# Shaping a nanobody against a DUF1795 protein

The starting design is a nanobody with this sequence: QVQLVESGGGLVQAGGSLRLSCAASGATSNLLVMTWFRQAPGKEREFVAAVFLVNPGTTYLPSVKGRFTISRDNAKNTVYLQMSSLKPEDTAVYYCGGLARNERGPGDLYQYWGQGTQVTVSS

Its target is a DUF1795 domain-containing protein from the Bacteroidota/Chlorobiota group: MGIWNSIFGQKAPVTLSTYENKEANYSIQYPEGWKIETDEAGVLSITSDKFKGGIFISVREGLTFPDQHMEDLILQIEHLPAEWKPRILHGVEKGIRSWYISYTASDHNLTCMSIYKRKGDRLWFVSTETETGLWKNGWNDIIKKILTSFEIASA

This is the structural model for those sequences.
Amino acid sequence: MGIWNSIFGQKAPVTLSTYENKEANYSIQYPEGWKIETDEAGVLSITSDKFKGGIFISVREGLTFPDQHMEDLILQIEHLPAEWKPRILHGVEKGIRSWYISYTASDHNLTCMSIYKRKGDRLWFVSTETETGLWKNGWNDIIKKILTSFEIASA
Amino acid sequence: QVQLVESGGGLVQAGGSLRLSCAASGATSNLLVMTWFRQAPGKEREFVAAVFLVNPGTTYLPSVKGRFTISRDNAKNTVYLQMSSLKPEDTAVYYCGGLARNERGPGDLYQYWGQGTQVTVSS
């Protein structure tokens, strides 16, 4: 195992670039060279043909669902069985309420990590999907860095 | 799109009961949660109850817990709020709400509201 790493297996470092969306008031880092697209519903995707998974971002206005019930709503959005009892971390930072969730999808193929951020009726939803093998072999730290880089600009 | 229409409001004496209905139509298979809110004159809109549709469950405003029951008839795409032991402070316009996603996958939530139905509880 070590000899393969010294001969063939040293992984290239993942270089991160910054994407800024001034209209939706956020920025995020992403792996350099990945493809950025926006669909008709306004969902931004950052993907690569060489990576099973991706980064997905949407911003919605007019969401009046109560913050105190957001954890239950997140289970609906993520289609999670109640018996998994996934841990959702919750915090407030600079007037923005945030929820964080991580889980392995039921088909065992993808590990998902997502952030929900709210200010008033606006929701920023950042979702990531990573093949579970890649997650276990170093992409967990890379995805956490990417999600930590997600920043809502002070206007 | 989802459309929500409330019915069943009216005048009732304290201690009485009413059943509100919210009929959903359109892309109802995309609904994640349906809610009841209420708004009394001069007050902010107040959450009353929710029924979660993907991972089933209910939650209630503490002051109505035990008196109100939210339920859903999936076959009719209708949500009910059974109100019992009504008090004058329950007087309000009651609004049905819904949150939906149009597609599987990340992040496209839509909020829908009905027109409201008046509930008046006389002492």

The nanobody's CDR1 and CDR2 loops rest against target Phe65 and the helix carrying Gln76 and Ile77. CDR3 extends across the target's strands at Val43, Phe56, Ser58 and Arg60. Both chains are numbered sequentially, without an antibody numbering scheme.

All structures and binding changes here come from computation, not measurement. Each mutant is compared with the parent sequence, the best design so far.

## 1. F52H+Y110V

Binder Phe52 lies against target Phe65, Asp72 and Gln76, while binder Tyr110 grazes target Ala41 and Arg60. What happens when both shrink?

Prediction: The mutant underperforms badly in silico and has no reliable pose. Histidine may be too polar beside target Phe65, but either substitution could be responsible.

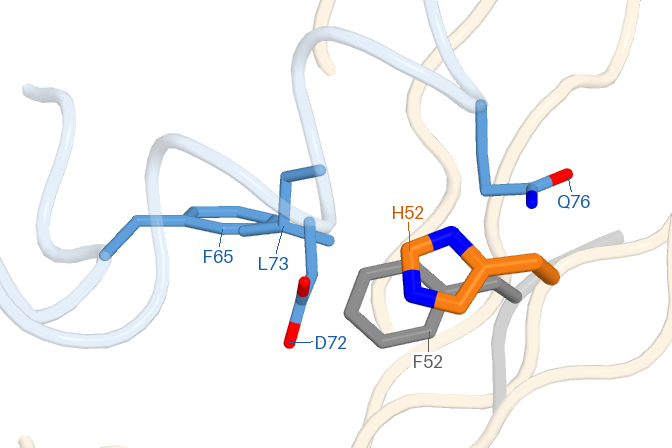
F52H beside target Phe65, Asp72 and Gln76, with the old side chain gray, the new one orange and target residues blue. Dashes in these pictures mark polar contacts in a single prediction; the description keeps to bonds found in a majority of the models.

## 2. F52Y+Q111E

Binder Gln111 hydrogen-bonds to target Thr64. What if it becomes acidic while binder Phe52, beside target Phe65, gains a hydroxyl?

Prediction: The pair is predicted to boost binding and is carried forward. Binder Tyr52 keeps the ring's contacts. Binder Glu111 touches target Leu63, hydrogen-bonds to Thr64 and takes over a salt bridge to Arg60 from binder Asp108. Neither substitution can be credited alone.

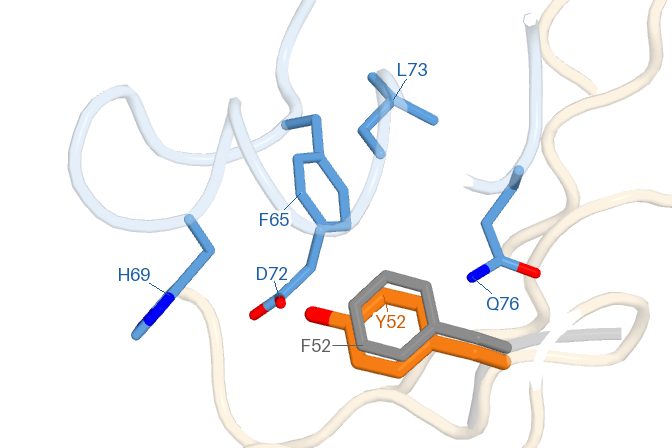
F52Y among target Phe65, His69, Asp72 and Gln76.

## 3. E111L

How does leucine compare with binder Glu111, which bonds to target Arg60 and Thr64?

Prediction: Modelled affinity rises, making this the parent sequence. The pose shifts, and binder Leu111 rests on target Arg60 and Leu63. Nonpolar packing may be worth more here than polar bonds, which carry the cost of shedding water.

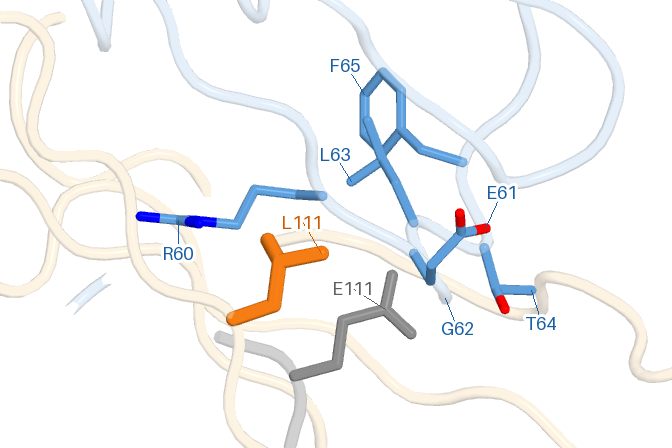
E111L near target Arg60, Leu63 and Thr64.

## 4. G105Y

Binder Gly105 only skims target Phe56, Ser127 and Glu129. What does a tyrosine do here?

Prediction: The substitution is predicted to diminish binding and is set aside. Binder Tyr105 meets target Val43 and Phe56 and hydrogen-bonds to Ser45. Contacts with the target helix at Leu73, Gln76 and Ile77 are lost, which may outweigh that gain.

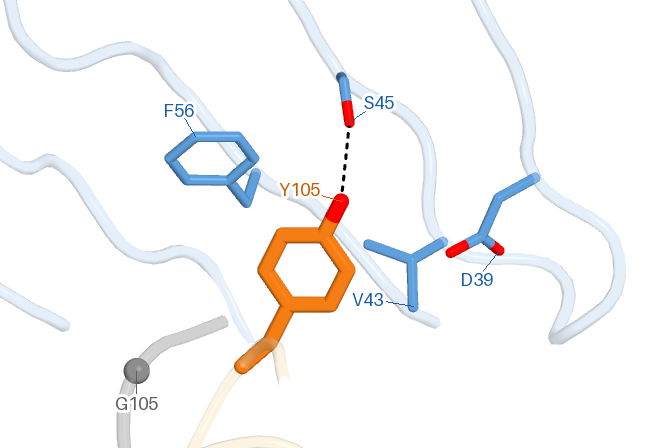
G105Y near target Val43, Ser45 and Phe56, with the old binder laid onto the new pose.

## 5. Y52S+R104K

Binder Tyr52 contacts target Phe65, Asp72 and Gln76, while binder Arg104 touches target His79 and bonds to Glu78's backbone. How do serine and lysine fare?

Prediction: Computed affinity falls steeply, and no trustworthy pose emerges. Losing the aromatic ring is a plausible cause, although the lysine may contribute.

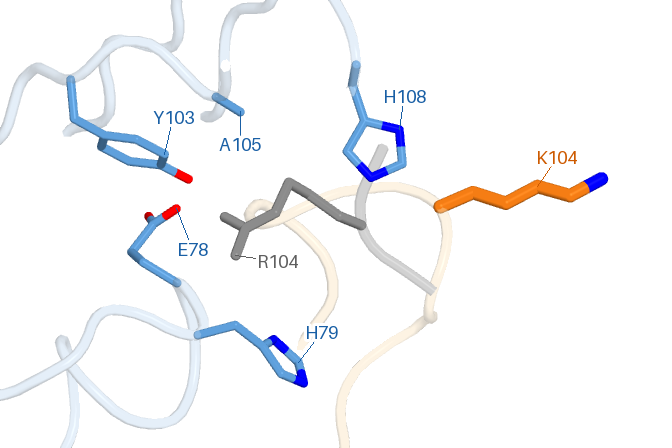
R104K near target Glu78 and His79, with the mutant laid onto the earlier design's pose.

## 6. N55I+L99I+G105Y+L109I

Binder Asn55 hydrogen-bonds to target Gln76, Leu80 and Ala82, and binder Leu99 touches target Leu73 and Ile77. Binder Gly105 skims target Phe56, and binder Leu109 meets target Arg60, Ile77 and Phe125. What follows from changing all four?

Prediction: The mutant outperforms in silico and becomes the parent sequence. Binder Ile55 lies against target Leu75 and His79, binder Ile99 against target Leu73, and binder Ile109 against target Ile77 and Leu123. Binder Tyr105 again reaches target Val43, Ser45 and Phe56. Since G105Y alone is unfavorable, the isoleucines probably supply the gain or help accommodate the ring.

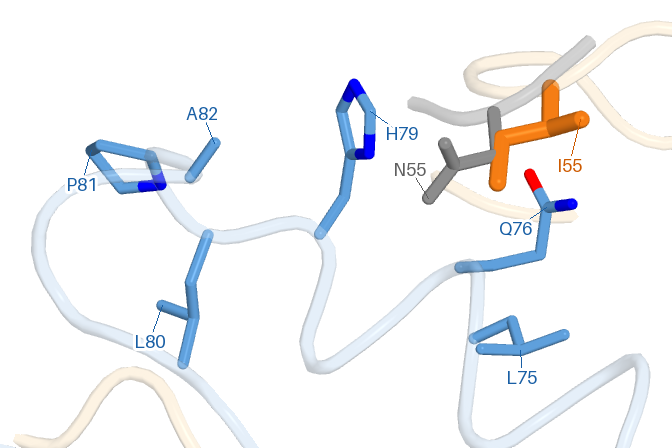
N55I beside target Leu75, Gln76 and His79.

## 7. L32M+G107N

Binder Leu32 touches target Gln76 and Ile77, and the backbone of binder Gly107 bonds to target Tyr116. What do longer side chains bring?

Prediction: Modelled affinity falls. Binder Met32 keeps the same partners, whereas binder Asn107 trades the backbone bond for contact with target Phe125. The loop may need glycine's flexibility, though that substitution is not tested alone.

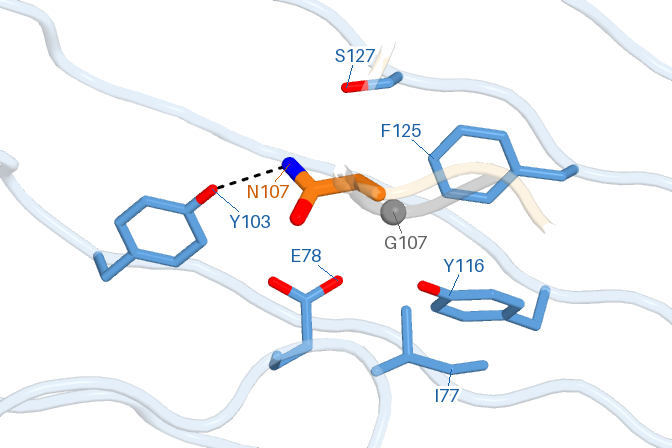
G107N near target Tyr116 and Phe125.

## 8. T59Q

Binder Thr59 leans on target His69. Does glutamine's longer reach matter?

Prediction: Expected binding is about the same, so the parent sequence stays. Binder Gln59 adds a hydrogen bond to target His69, perhaps merely replacing one with water.

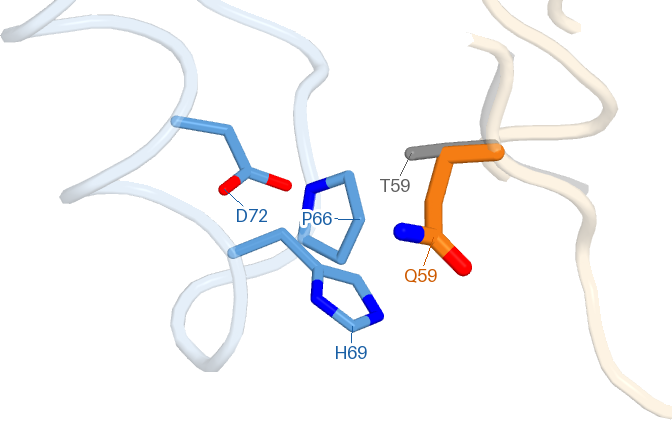
T59Q beside target Pro66, His69 and Asp72.

## 9. N102Y

Binder Asn102 makes only glancing contact with target Ala41, Val43 and Arg60. What if it becomes aromatic?

Prediction: This mutant underperforms in silico. Binder Tyr102 covers target Ala41 and Val43 and bonds to Asp39, but binder Tyr105 loses its bond to target Ser45. The rings may compete for one patch.

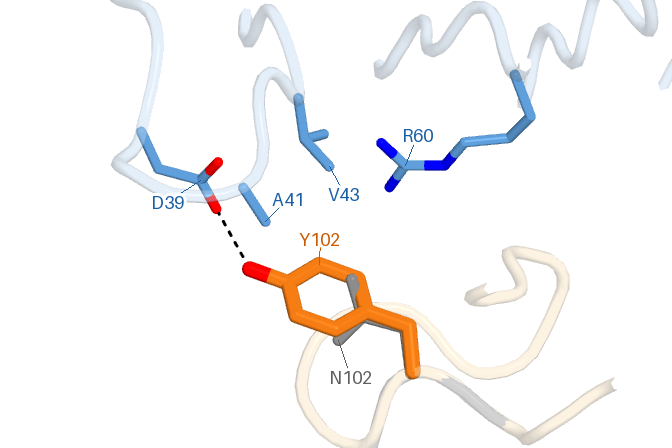
N102Y near target Asp39, Ala41 and Val43.

## 10. D108W+Y110W

Binder Asp108 hydrogen-bonds to target Ser58, forms a salt bridge with Arg60 and touches Phe125. Binder Tyr110 sits on target Ala41. How does tryptophan fare at both positions?

Prediction: The pair is predicted to diminish binding greatly. Binder Trp108 contacts target Val43, Phe56 and Phe125, while binder Trp110 stays on target Ala41. Losing the aspartate's polar bonds is a likely cost, as is the added bulk.

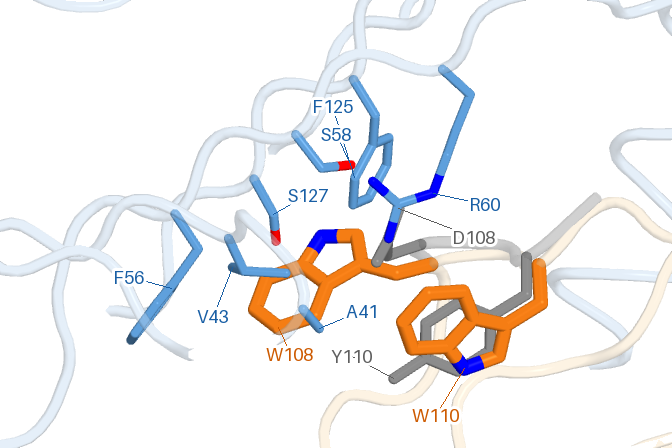
D108W+Y110W near target Ala41, Ser58, Arg60 and Phe125.

## 11. Y52W+T59L+Y105H+P106L

Binder Tyr52 and Thr59 adjoin target Phe65 and His69, respectively. Binder Tyr105 bonds to target Ser45, and binder Pro106 brushes target Ile77. What comes of replacing them together?

Prediction: Computed affinity holds roughly steady, and the parent sequence remains. Binder Trp52 adds target Leu73, binder Leu59 adds target Phe65, and binder Leu106 meets target Glu78. Binder His105 switches its hydrogen bond to target Asp39. Losses elsewhere, including binder Val54's backbone bond to target Gln76, may offset the extra packing.

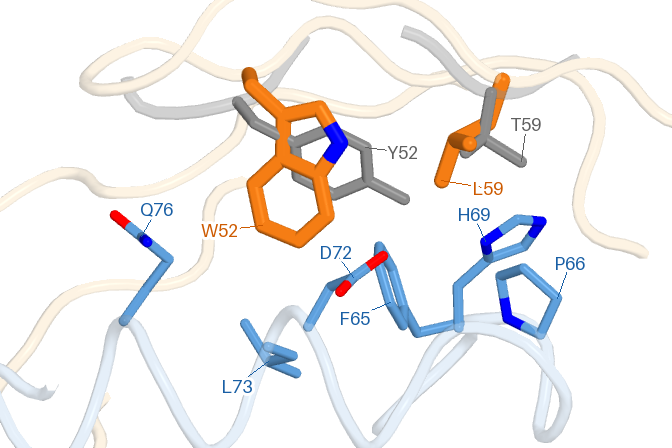
Y52W+T59L near target Phe65, His69 and Leu73.

## 12. L32M+Y105H

Binder Leu32 contacts target Gln76 and Ile77, and binder Tyr105 contacts target Val43, Ser45 and Phe56. How do methionine and histidine compare?

Prediction: The mutant roughly ties in silico and is not adopted. Both residues keep their packing partners, and binder His105 bonds to target Asp39 instead of Ser45, apparently an even exchange.

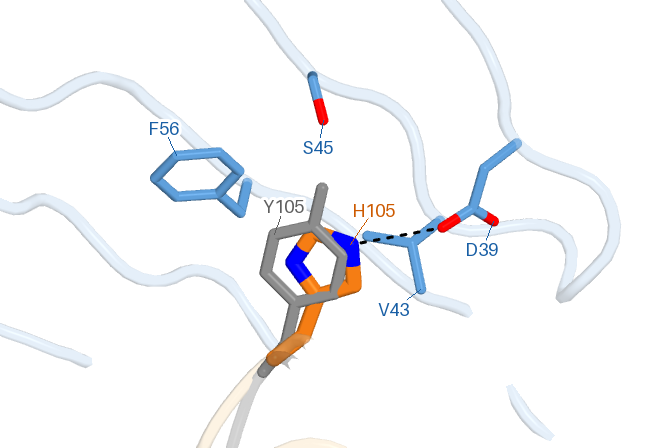
Y105H among target Asp39, Val43, Ser45 and Phe56.

## 13. I99T+I109T

Binder Ile99 touches target Leu73, and binder Ile109 touches target Ile77 and Leu123. What if both become threonine?

Prediction: Modelled affinity falls sharply. The threonines still reach target Leu73 and Ile77, but contact with Leu123 disappears. Smaller, polar side chains probably suit this hydrophobic surface poorly.

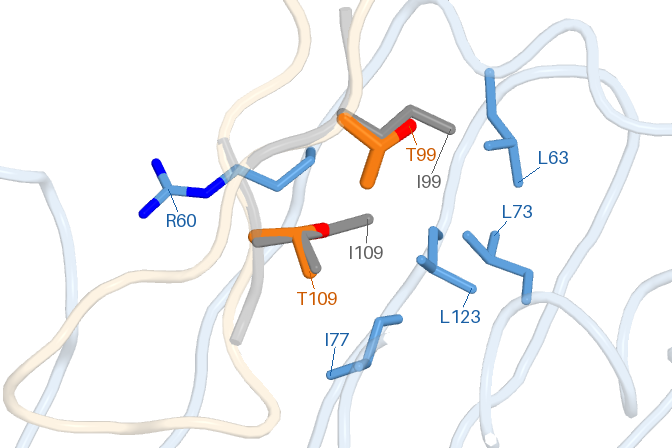
I99T+I109T near target Leu73, Ile77 and Leu123.

## 14. Y52F+I55G+I99V+L111E

Binder Tyr52, Ile55, Ile99 and Leu111 rest against target Phe65, Leu75, Leu73 and Leu63, respectively. What results from trimming the first three and charging the fourth?

Prediction: In silico, the mutant underperforms by a wide margin. Binder Phe52 and Val99 keep their partners, and binder Glu111 bonds to target Thr64 and Phe65, but binder Gly55 has no lasting contact. That gap may contribute, along with glutamate, which already trails leucine in mutant 3.

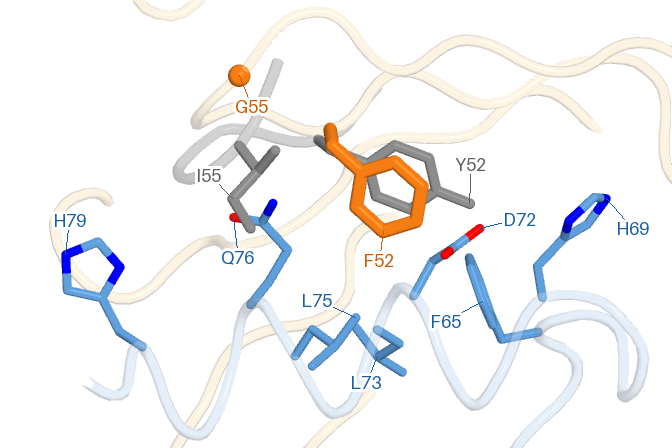
Y52F+I55G near target Phe65, Leu75, Gln76 and His79.

## 15. I55G+I99L+D108N+I109L

Binder Ile55, Ile99 and Ile109 touch target Leu75, Leu73 and Leu123, respectively, while binder Asp108 pairs with target Arg60. What if the isoleucines change and the charge is removed?

Prediction: The combination is predicted to diminish binding severely. Binder Gly55 disengages, and binder Leu109 loses target Leu123, although binder Leu99 adds target Leu63. Binder Asn108 still bonds to target Ser58 but lacks the salt bridge. Several losses probably add up.

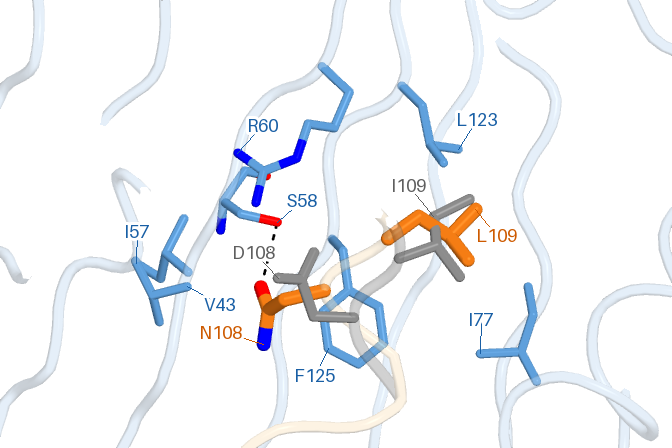
D108N+I109L near target Ser58, Arg60, Ile77 and Leu123.

## What this target wants

The best design is mutant 6, carrying F52Y+N55I+L99I+G105Y+L109I+Q111L, with predicted binding far better than the start: QVQLVESGGGLVQAGGSLRLSCAASGATSNLLVMTWFRQAPGKEREFVAAVYLVIPGTTYLPSVKGRFTISRDNAKNTVYLQMSSLKPEDTAVYYCGGIARNERYPGDIYLYWGQGTQVTVSS

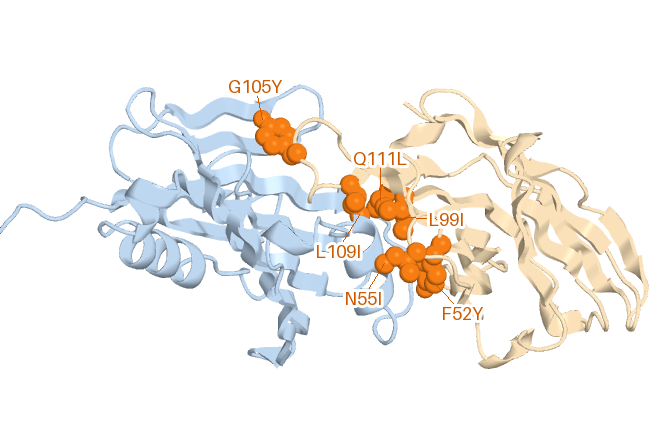
The final complex, with the target pale blue, the binder pale orange and side chains that differ from the start as orange spheres.

The predictions favor hydrophobic coverage of the target helix and its surroundings. That means a large aromatic residue at binder position 52 against target Phe65, and isoleucines at binder positions 55, 99 and 109 against target Leu75, Leu73 and Ile77. These preferences are inferred from combined substitutions, whereas leucine over glutamate at binder position 111 is tested alone.

Along the target's strands, the predictions favor keeping binder Asp108 for target Ser58 and Arg60, and probably binder Gly107 for target Tyr116. Binder positions 32 and 59 tolerate some variation, and position 105 accepts tyrosine or histidine in the final design.

The predictions argue against small or polar replacements at the hydrophobic anchors, removing the charge at binder position 108, and adding a ring at position 102. Extra hydrogen bonds alone do not reliably raise predicted affinity.